# Fitting a minibinder to the strands and loops of a nucleoside phosphorylase domain

A protein surface rich in serine, threonine and charged side chains is already comfortable in water. A binder has to replace the hydrogen bonds it displaces while making use of whatever nonpolar surface is on offer. That is the problem at this site, a patch of strands and loops on a nucleoside phosphorylase domain-containing protein from Gammaproteobacteria.

Target sequence: MNILTQAVAIVKKILIYIAMQSEAQPIIDELNFEETSILNPALPMKTYTGVSSKHSYFLVTGGKSSMYGVDNVGTEPAAVGLQAALQFFDADLVINAGTAGGWQSKGAQIADVYLGKSPVRYHDHRIPIPTFEAYGKGSYPCIETAELAQLLNLKRGYISTSNSLDFNTDCSRLMEENKADCKEMEAAALAWICHLYAKPFLPIKAITDFVDHEHPTAEQFQENLAKTCLALKDAFVKILNNL

Starting minibinder, 67 residues: SRAMAAFARYVARLRLRYRDVEIAQTARKGDDVIAYVRMRDARGRVVLIRLAYDERTGELRVRRLKN

The two are predicted to dock like this:
């Protein structure tokens, strides 16, 4: 019996974290979200709110670094932004949406949308001290996604997080050991925060580039970004309609 | 606050004609305090409205939202 009573209770309040504005904007526009100012003004995050017949939404982006002029990607802004948002929005579900690298050898195609499989792990947090090794790798839960993925004809996969876009052989070994299907920069930190606050977590990642392709991932990212963000938005709306 | 009092008064009037009236979300935008209200009409259909209270003038504006 695959009904293990993974109870995401009745979902009314949905908190959404999306690192980059380009990933978020199609969703913001489609759902008519409205920008708001509720977080401490020292924080760079941009926030949005909206409602539907079934849900109330709070969406957080990483914002733009005033110092470097780019979007705040990575685990540190994600953890800070989510923690701050949870102080003002008592979410029933936290969703992380964004783009990711996939494995062409495992059948990934550009713009494929994956729902995460539990657990979410790191591939760049290595502490080679026996008592710290499991902590470094991390293993953070997300909700069961098999039925939702089947219903909407979406892929499912393990998500592996790092703060670097590139990676070394130790990272590759961990990603293989973790059976990674999606490589991205925020999900494990968000899953960790959700674990601390006992919040259900749903990661949704759309493939914009390939980890196992010889071309630079940054170049592929730019060429495919618009297509993939539209695919992410389309899947996201379908997911919301079935929550 | 003055905005919350204005919302409460408006919501009280909505409860005379609608069921399950709730402030589903609040926000701030410029000089406005925003409340999103969710309720049901006599046929059980969900109705969404946006209340905008201008803190500068005290004006309350109302707009129906698409479901």
């Amino acid at each position: 019996m695959n009904i293990l009573t993974q109870a995401v209770a009745i979902v009314k309040k949905i908190l959404i974290y999306i690192a980059m504005q380009s990933e978020a904007q199609p969703i913001i526009d489609e759902l008519n979200f409205e920008e708001t100012s509720i977080l401490n003004p020292a924080l760079p995050m941009k926030t949005y709110t909206g409602v539907s017949s079934k849900h109330s939404y709070f969406l957080v982006t990483g914002g733009k670094s005033s110092m470097y002029g780019v979007d705040n990607v990575g685990t540190e802004p994600a953890a800070v932004g989510l923690q701050a948002a949870l102080q003002f929005f008592d979410a029933d579900l936290v969703i992380n949406a964004g783009t990711a690298g996939g494995w062409q050898s495992k059948g990934a195609q550009i713009a494929d949308v994956y729902l995460g499989k539990s657990p979410v792990r790191y591939h760049d947090h290595r502490i080679p001290i026996p008592t710290f090794e499991a902590y470094g790798k991390g293993s953070y839960p997300c909700i069961e996604t098999a039925e939702l993925a089947q219903l909407l004809n979406l892929k499912r996969g393990y998500i592996s997080t790092s703060n670097s876009l590139d990676f070394n052989t130790d990272c590759s070994r961990l990603m293989e050991e973790n059976k990674a299907d999606c490589k991205e920069m925020e999900a494990a930190a968000l899953a960790w925060i959700c674990h601390l606050y006992a919040k259900p977590f749903l990661p949704i990642k759309a493939i914009t580039d390939f980890v196992d392709h010889e071309h630079p991932t940054a170049e592929q990212f730019q060429e495919n970004l618009a297509k993939t963000c539209l695919a992410l938005k389309d899947a996201f709306v379908k997911i919301l309609n079935n929550l | 606050s003055r905005a919350m009092a204005a919302f409460a008064r408006y919501v009280a009037r909505l409860r005379l004609r609608y069921r399950d009236v709730e402030i589903a979300q609040t926000a701030r935008k410029g000089d406005d305090v925003i409340a999103y209200v969710r309720m049901r009409d006599a046929r059980g259909r969900v109705v969404l409205i946006r209340l905008a209270y201008d803190e500068r003038t005290g004006e309350l504006r109302v707009r129906r939202l698409k479901n």

All structures and binding changes described here are computational predictions, not experimental observations. Each step makes one or two substitutions in the template, meaning the best design so far, and is judged against it.

## Step 1: R38T

Replacing Arg38 with threonine, on the binder's second strand, scores far below the template. The arginine hydrogen-bonds to the backbone of target Ser52 and His55 and rests against Ser53. With threonine, no reliable binding arrangement emerges, probably because the short side chain cannot reach that loop. Arg38 stays.

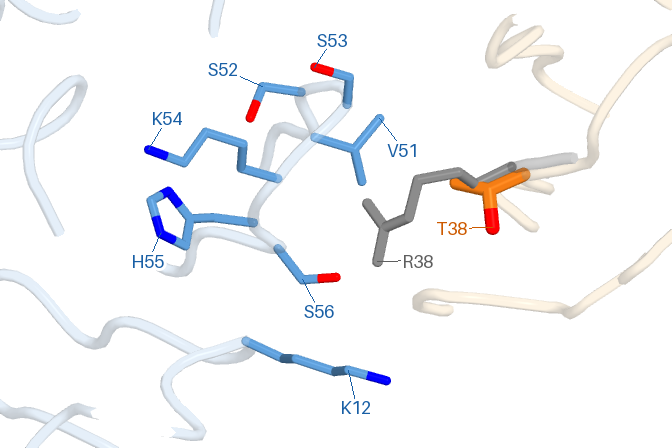
R38T near target Ser52, Ser53 and His55, with the old side chain in gray, the new one in orange and target residues in blue. These views use one predicted model apiece and draw its polar contacts as dashes; a bond that most other predictions lack is treated as absent in the text.

## Step 2: N67Q

Glutamine in place of Asn67, the binder's last residue, scores about level with the template. Asparagine only grazes target Ser53, and the longer amide makes no lasting contact. Little seems to be at stake here, and the template is unchanged.

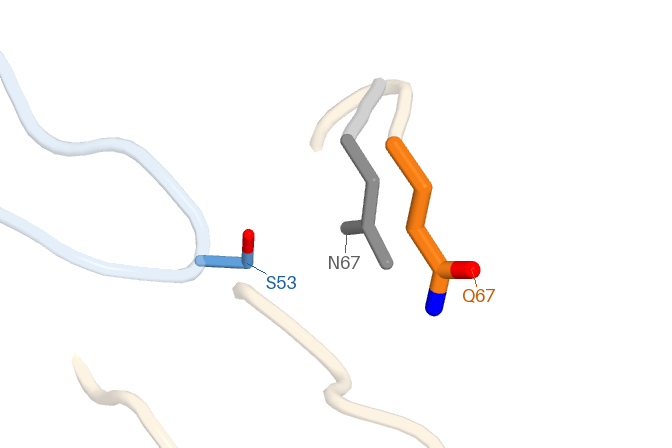
N67Q beside target Ser53.

## Step 3: Q25I + Y53F

Changing Gln25 to isoleucine on the first strand and Tyr53 to phenylalanine on the third scores above the template. Gln25 lies against target Thr49 and Phe89, hydrogen-bonding to Thr49 and the Tyr57 backbone. Isoleucine gives up those bonds but keeps the packing. Nearby, binder Ala27 settles against target Thr36 and Ile38, while binder Arg28 loses a backbone hydrogen bond to Thr36 and gains contact with Ser37.

Binder position 53 has no steady target contact in either form, so a better nonpolar fit at 25 is the likelier explanation, though the pair does not isolate it. Both substitutions enter the template.

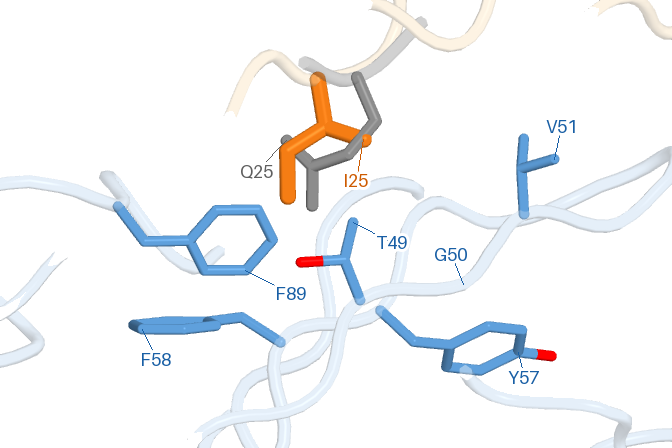
Q25I with target Thr49, Tyr57 and Phe89.

## Step 4: R28Y + R38Q

With tyrosine for Arg28 and glutamine for Arg38, the design scores far below the template. Arg28 pairs backbone to backbone with target Ser37. Arg38 holds the target loop and also bonds to Ser56, despite the like charge of target Lys12 nearby. The variant cannot be placed with confidence. Losing arginine's reach at 38 would echo step 1, but the tyrosine may contribute.

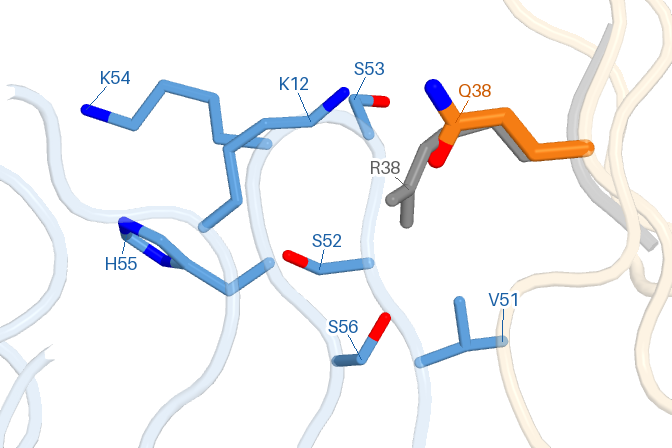
R38Q laid onto the earlier design's pose, near target Lys12, Ser52, His55 and Ser56.

## Step 5: A24K + L48I

Lysine at 24, on the first strand, together with isoleucine at 48, on the third, scores far below the template. The backbone of Ala24 hydrogen-bonds to target Ser56, and Leu48 covers target Val51 and Ser52. No dependable complex is predicted afterward. A long, charged lysine might crowd the close backbone approach, or isoleucine might fit poorly.

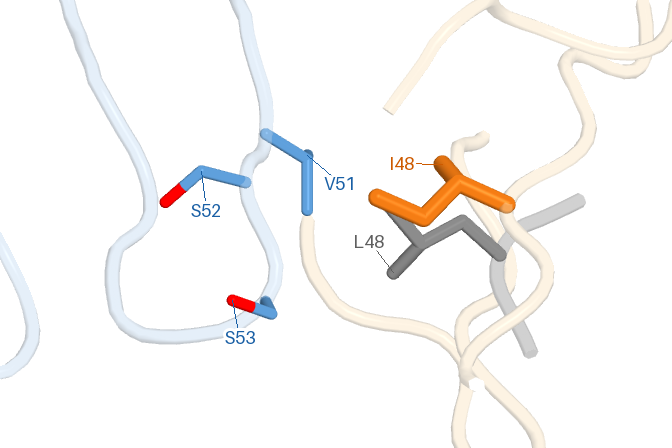
L48I opposite target Val51, Ser52 and Ser53.

## Step 6: V46L + L48E

Turning the third-strand neighbours Val46 and Leu48 into leucine and glutamate scores far below the template. The original pair lays nonpolar side chains over target Val51, Ser52 and Ser53, whereas the variant finds no convincing way to dock. Pressing a carboxylate against valine would strip away its water without offering a partner. That is a plausible cause, though the extra bulk at 46 could also matter.

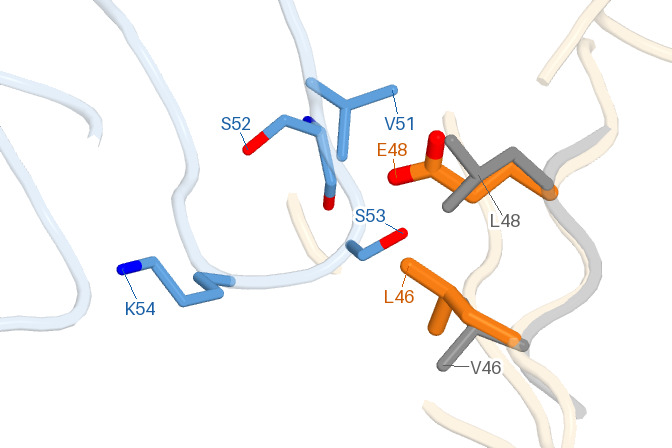
V46L + L48E laid onto the earlier design's pose, beside target Val51 through Lys54.

## Step 7: I25L

Swapping Ile25 for leucine scores above the template. Both isomers touch target Thr49 and Phe89, so the difference presumably lies in shape: leucine branches one carbon farther from the backbone and may sit more comfortably. Elsewhere, binder Tyr36 gains packing against target Glu34 and a hydrogen bond to Thr49 while leaving Gly50, and binder Lys29 stops packing against Glu34. Leu25 is carried forward.

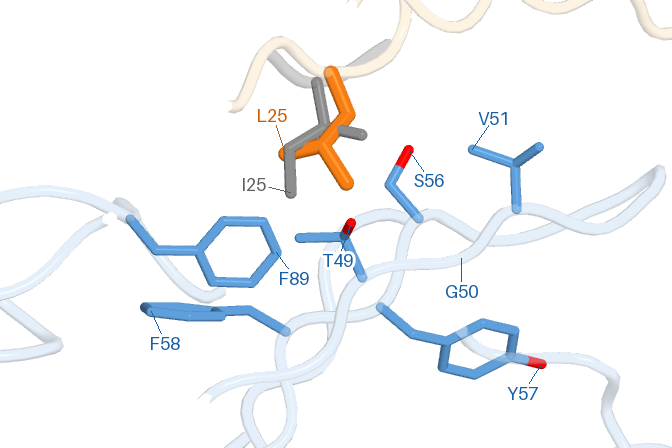
I25L among target Thr49, Val51, Tyr57 and Phe89.

## Step 8: R28K + R63E

Lysine for Arg28 and glutamate for Arg63 score roughly even with the template. Lys28 keeps the main-chain hydrogen bond with target Ser37, an interaction that needs no particular side chain, and also leans on that serine. Position 63, on the fourth strand, makes no persistent target contact with either charge. Neither substitution is kept.

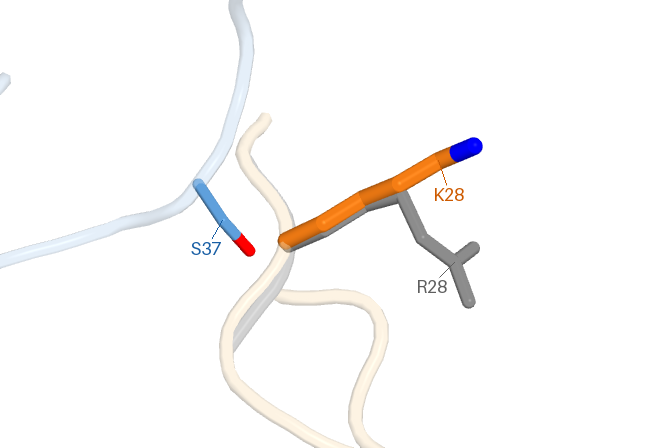
R28K next to target Ser37.

## Step 9: L48I + L65F

Combining isoleucine at 48 with phenylalanine at 65, in the binder's tail, scores far below the template. Ile48 still meets target Val51 and Ser52, and Phe65 brushes target Asn32 as well as the Val51 that Leu65 skims.

Farther away, binder Ala27 loses target Thr36 and Ile38, and binder Tyr36 loses its packing with Glu34. In return, binder Leu25 reaches Val51 and the Arg28 backbone bonds to Thr36. This suggests a shift in how the binder sits. L48I is a suspect because step 5 shares it, but neither step tests it alone.

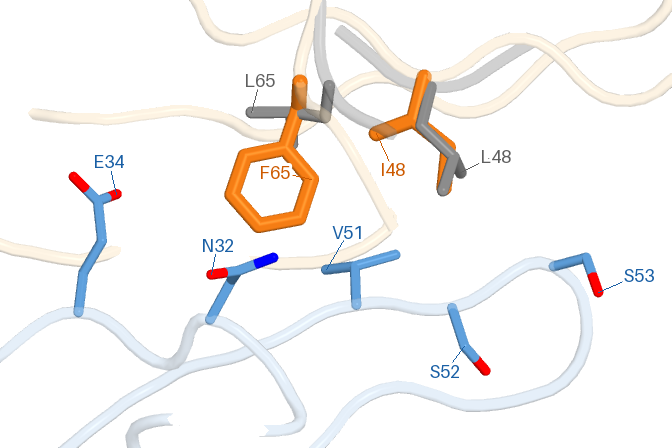
L48I + L65F with target Asn32, Val51 and Ser52.

## Step 10: N67R

An arginine replacing the terminal Asn67 scores about the same as the template. Either residue makes only glancing contact with target Ser53, so the added charge appears to find no useful partner. Asn67 remains.

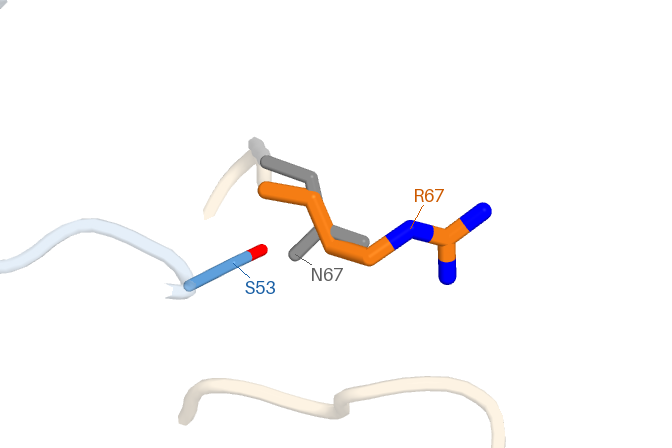
N67R beside target Ser53.

## Step 11: L25R

Arginine in place of Leu25 scores far below the template. Leucine nestles against target Thr49 and Phe89, while the arginine variant has no well-defined bound position. The patch accommodates glutamine, isoleucine and leucine, which suggests that arginine is too long, too strongly charged, or both.

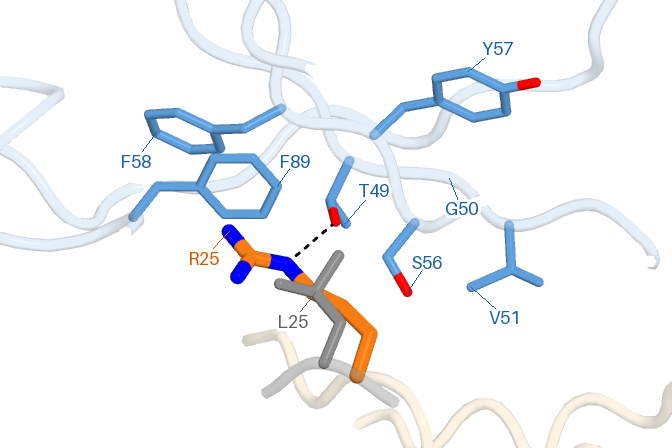
L25R near target Thr49, Tyr57 and Phe89.

## Step 12: L48F

Exchanging Leu48 for phenylalanine scores far below the template. The ring retains contact with target Val51 and Ser52. However, binder Ala27 parts from target Ile38, binder Tyr36 no longer packs against Glu34, and binder Arg38 loses its bond to Ser56. The larger side chain may nudge the sheet out of position, so being hydrophobic is apparently not enough here.

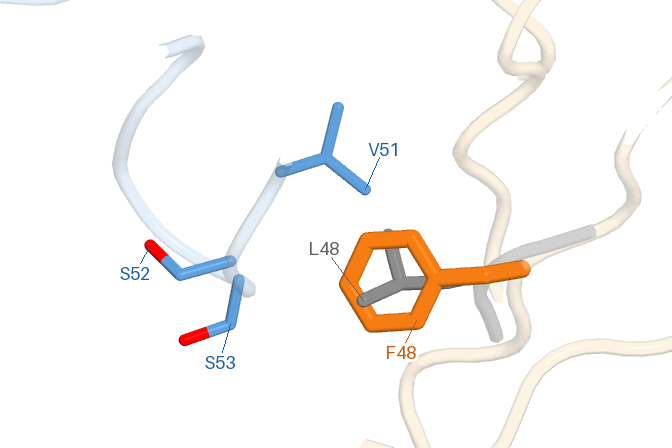
L48F opposite target Val51, Ser52 and Ser53.

## Step 13: Y36W + N67P

Tryptophan for Tyr36 on the second strand, paired with proline for Asn67, scores far below the template. Tyrosine lies across target Glu34, Thr49 and Val51 and hydrogen-bonds to Glu34 and Thr49. Tryptophan preserves only the packing with Thr49 and Val51. Pro67 skims target Ser53 just as asparagine does. Given the tolerance at 67 in earlier steps, the missing tyrosine hydroxyl is the likelier cause, although proline is untested alone.

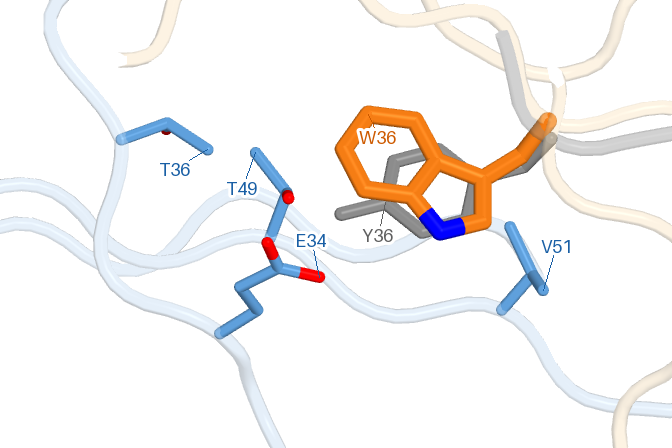
Y36W with target Glu34, Thr49 and Val51.

## Step 14: I34L + R50A

The variant with leucine for Ile34, on the second strand, and alanine for Arg50, on the third, scores far below the template. Binder position 34 stays at the fringe of target Glu34, but alanine removes Arg50's salt bridge to that glutamate. Binder Arg63 forms a bridge in its place, yet the same Ala27, Tyr36 and Arg38 contacts disappear as in step 12. The placement of the positive charge seems to matter, though I34L may share responsibility.

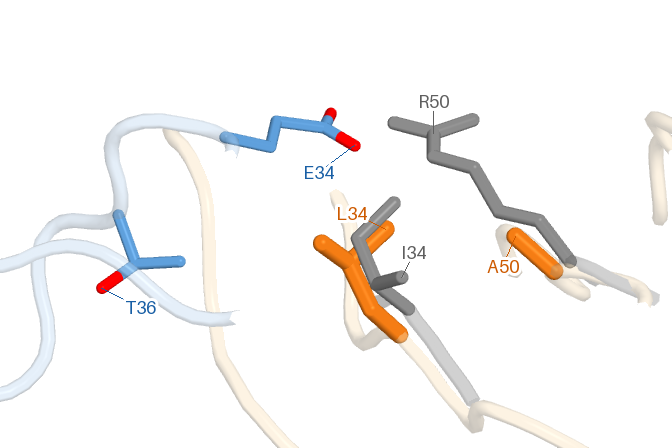
I34L + R50A near target Glu34 and Thr36.

## Step 15: R28E + R38T

Glutamate at 28 with threonine at 38 scores far below the template. Arg28's backbone link to target Ser37 and Arg38's bonds to target Ser52, His55 and Ser56 give way to an uncertain binding arrangement. R38T alone has a similar effect in step 1, so it may be sufficient here, leaving the glutamate's role unknown.

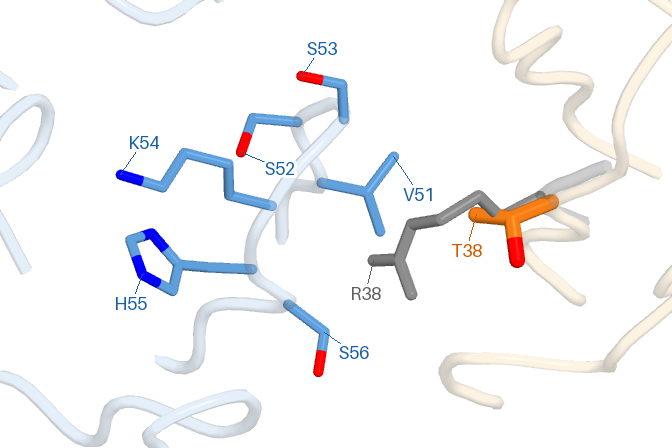
R38T beside target Ser52, His55 and Ser56.

## Step 16: Y36S + R38Y

Replacing Tyr36 with serine and Arg38 with tyrosine scores far below the template. Together the original residues span the target from Glu34 and Thr49 to the Ser52 loop, and without them no trustworthy complex is predicted. Serine has a hydroxyl but no ring to extend it, and tyrosine lacks arginine's fan of hydrogen-bond donors. Either loss could explain the result.

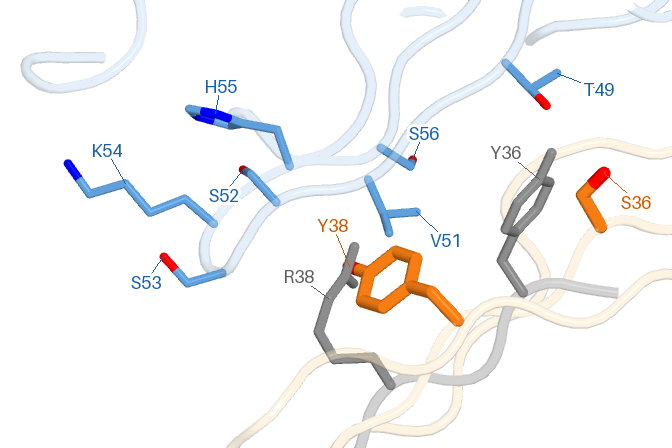
Y36S + R38Y laid onto the earlier design's pose, near target Thr49, Val51, Ser52 and His55.

## The final design: Q25L + Y53F

The best design is the template from step 7. It scores far above the starting minibinder, and its interface is predicted with confidence.

Final sequence: SRAMAAFARYVARLRLRYRDVEIALTARKGDDVIAYVRMRDARGRVVLIRLAFDERTGELRVRRLKN

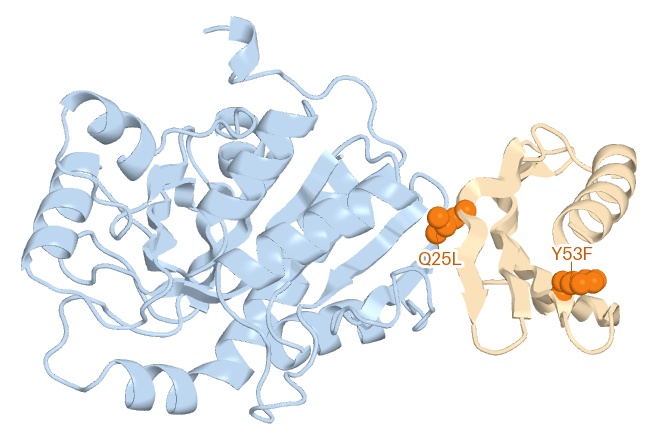
The final complex, with the target in pale blue, the binder in pale orange and the Q25L + Y53F side chains as orange spheres.

## What this target wants from a binder

The predictions favor medium-sized aliphatic side chains at two binder positions. Leucine is the best residue tried at 25, against target Thr49 and Phe89, and at 48, against target Val51 and Ser52. Smaller residues fill out the interface, with binder Ala27 on target Thr36 and Ile38, and binder Val46 on Ser53.

Around that packing, they favor polar groups with the right reach: Tyr36 bonding to target Glu34 and Thr49, Arg38 bonding to the backbone of target Ser52 and His55, and Arg50 joining Lys29 in salt bridges to target Glu34. Binder positions 24 and 28 contribute hydrogen bonds through their backbones.

The clearest things to avoid are arginine at 25, phenylalanine at 48 and threonine at 38, each of which sharply lowers predicted binding on its own. Paired substitutions also argue, less directly, against removing Tyr36 or Arg50 and against isoleucine or glutamate at 48. Binder positions 63 and 67 appear more permissive, but the changes tried there bring no predicted gain.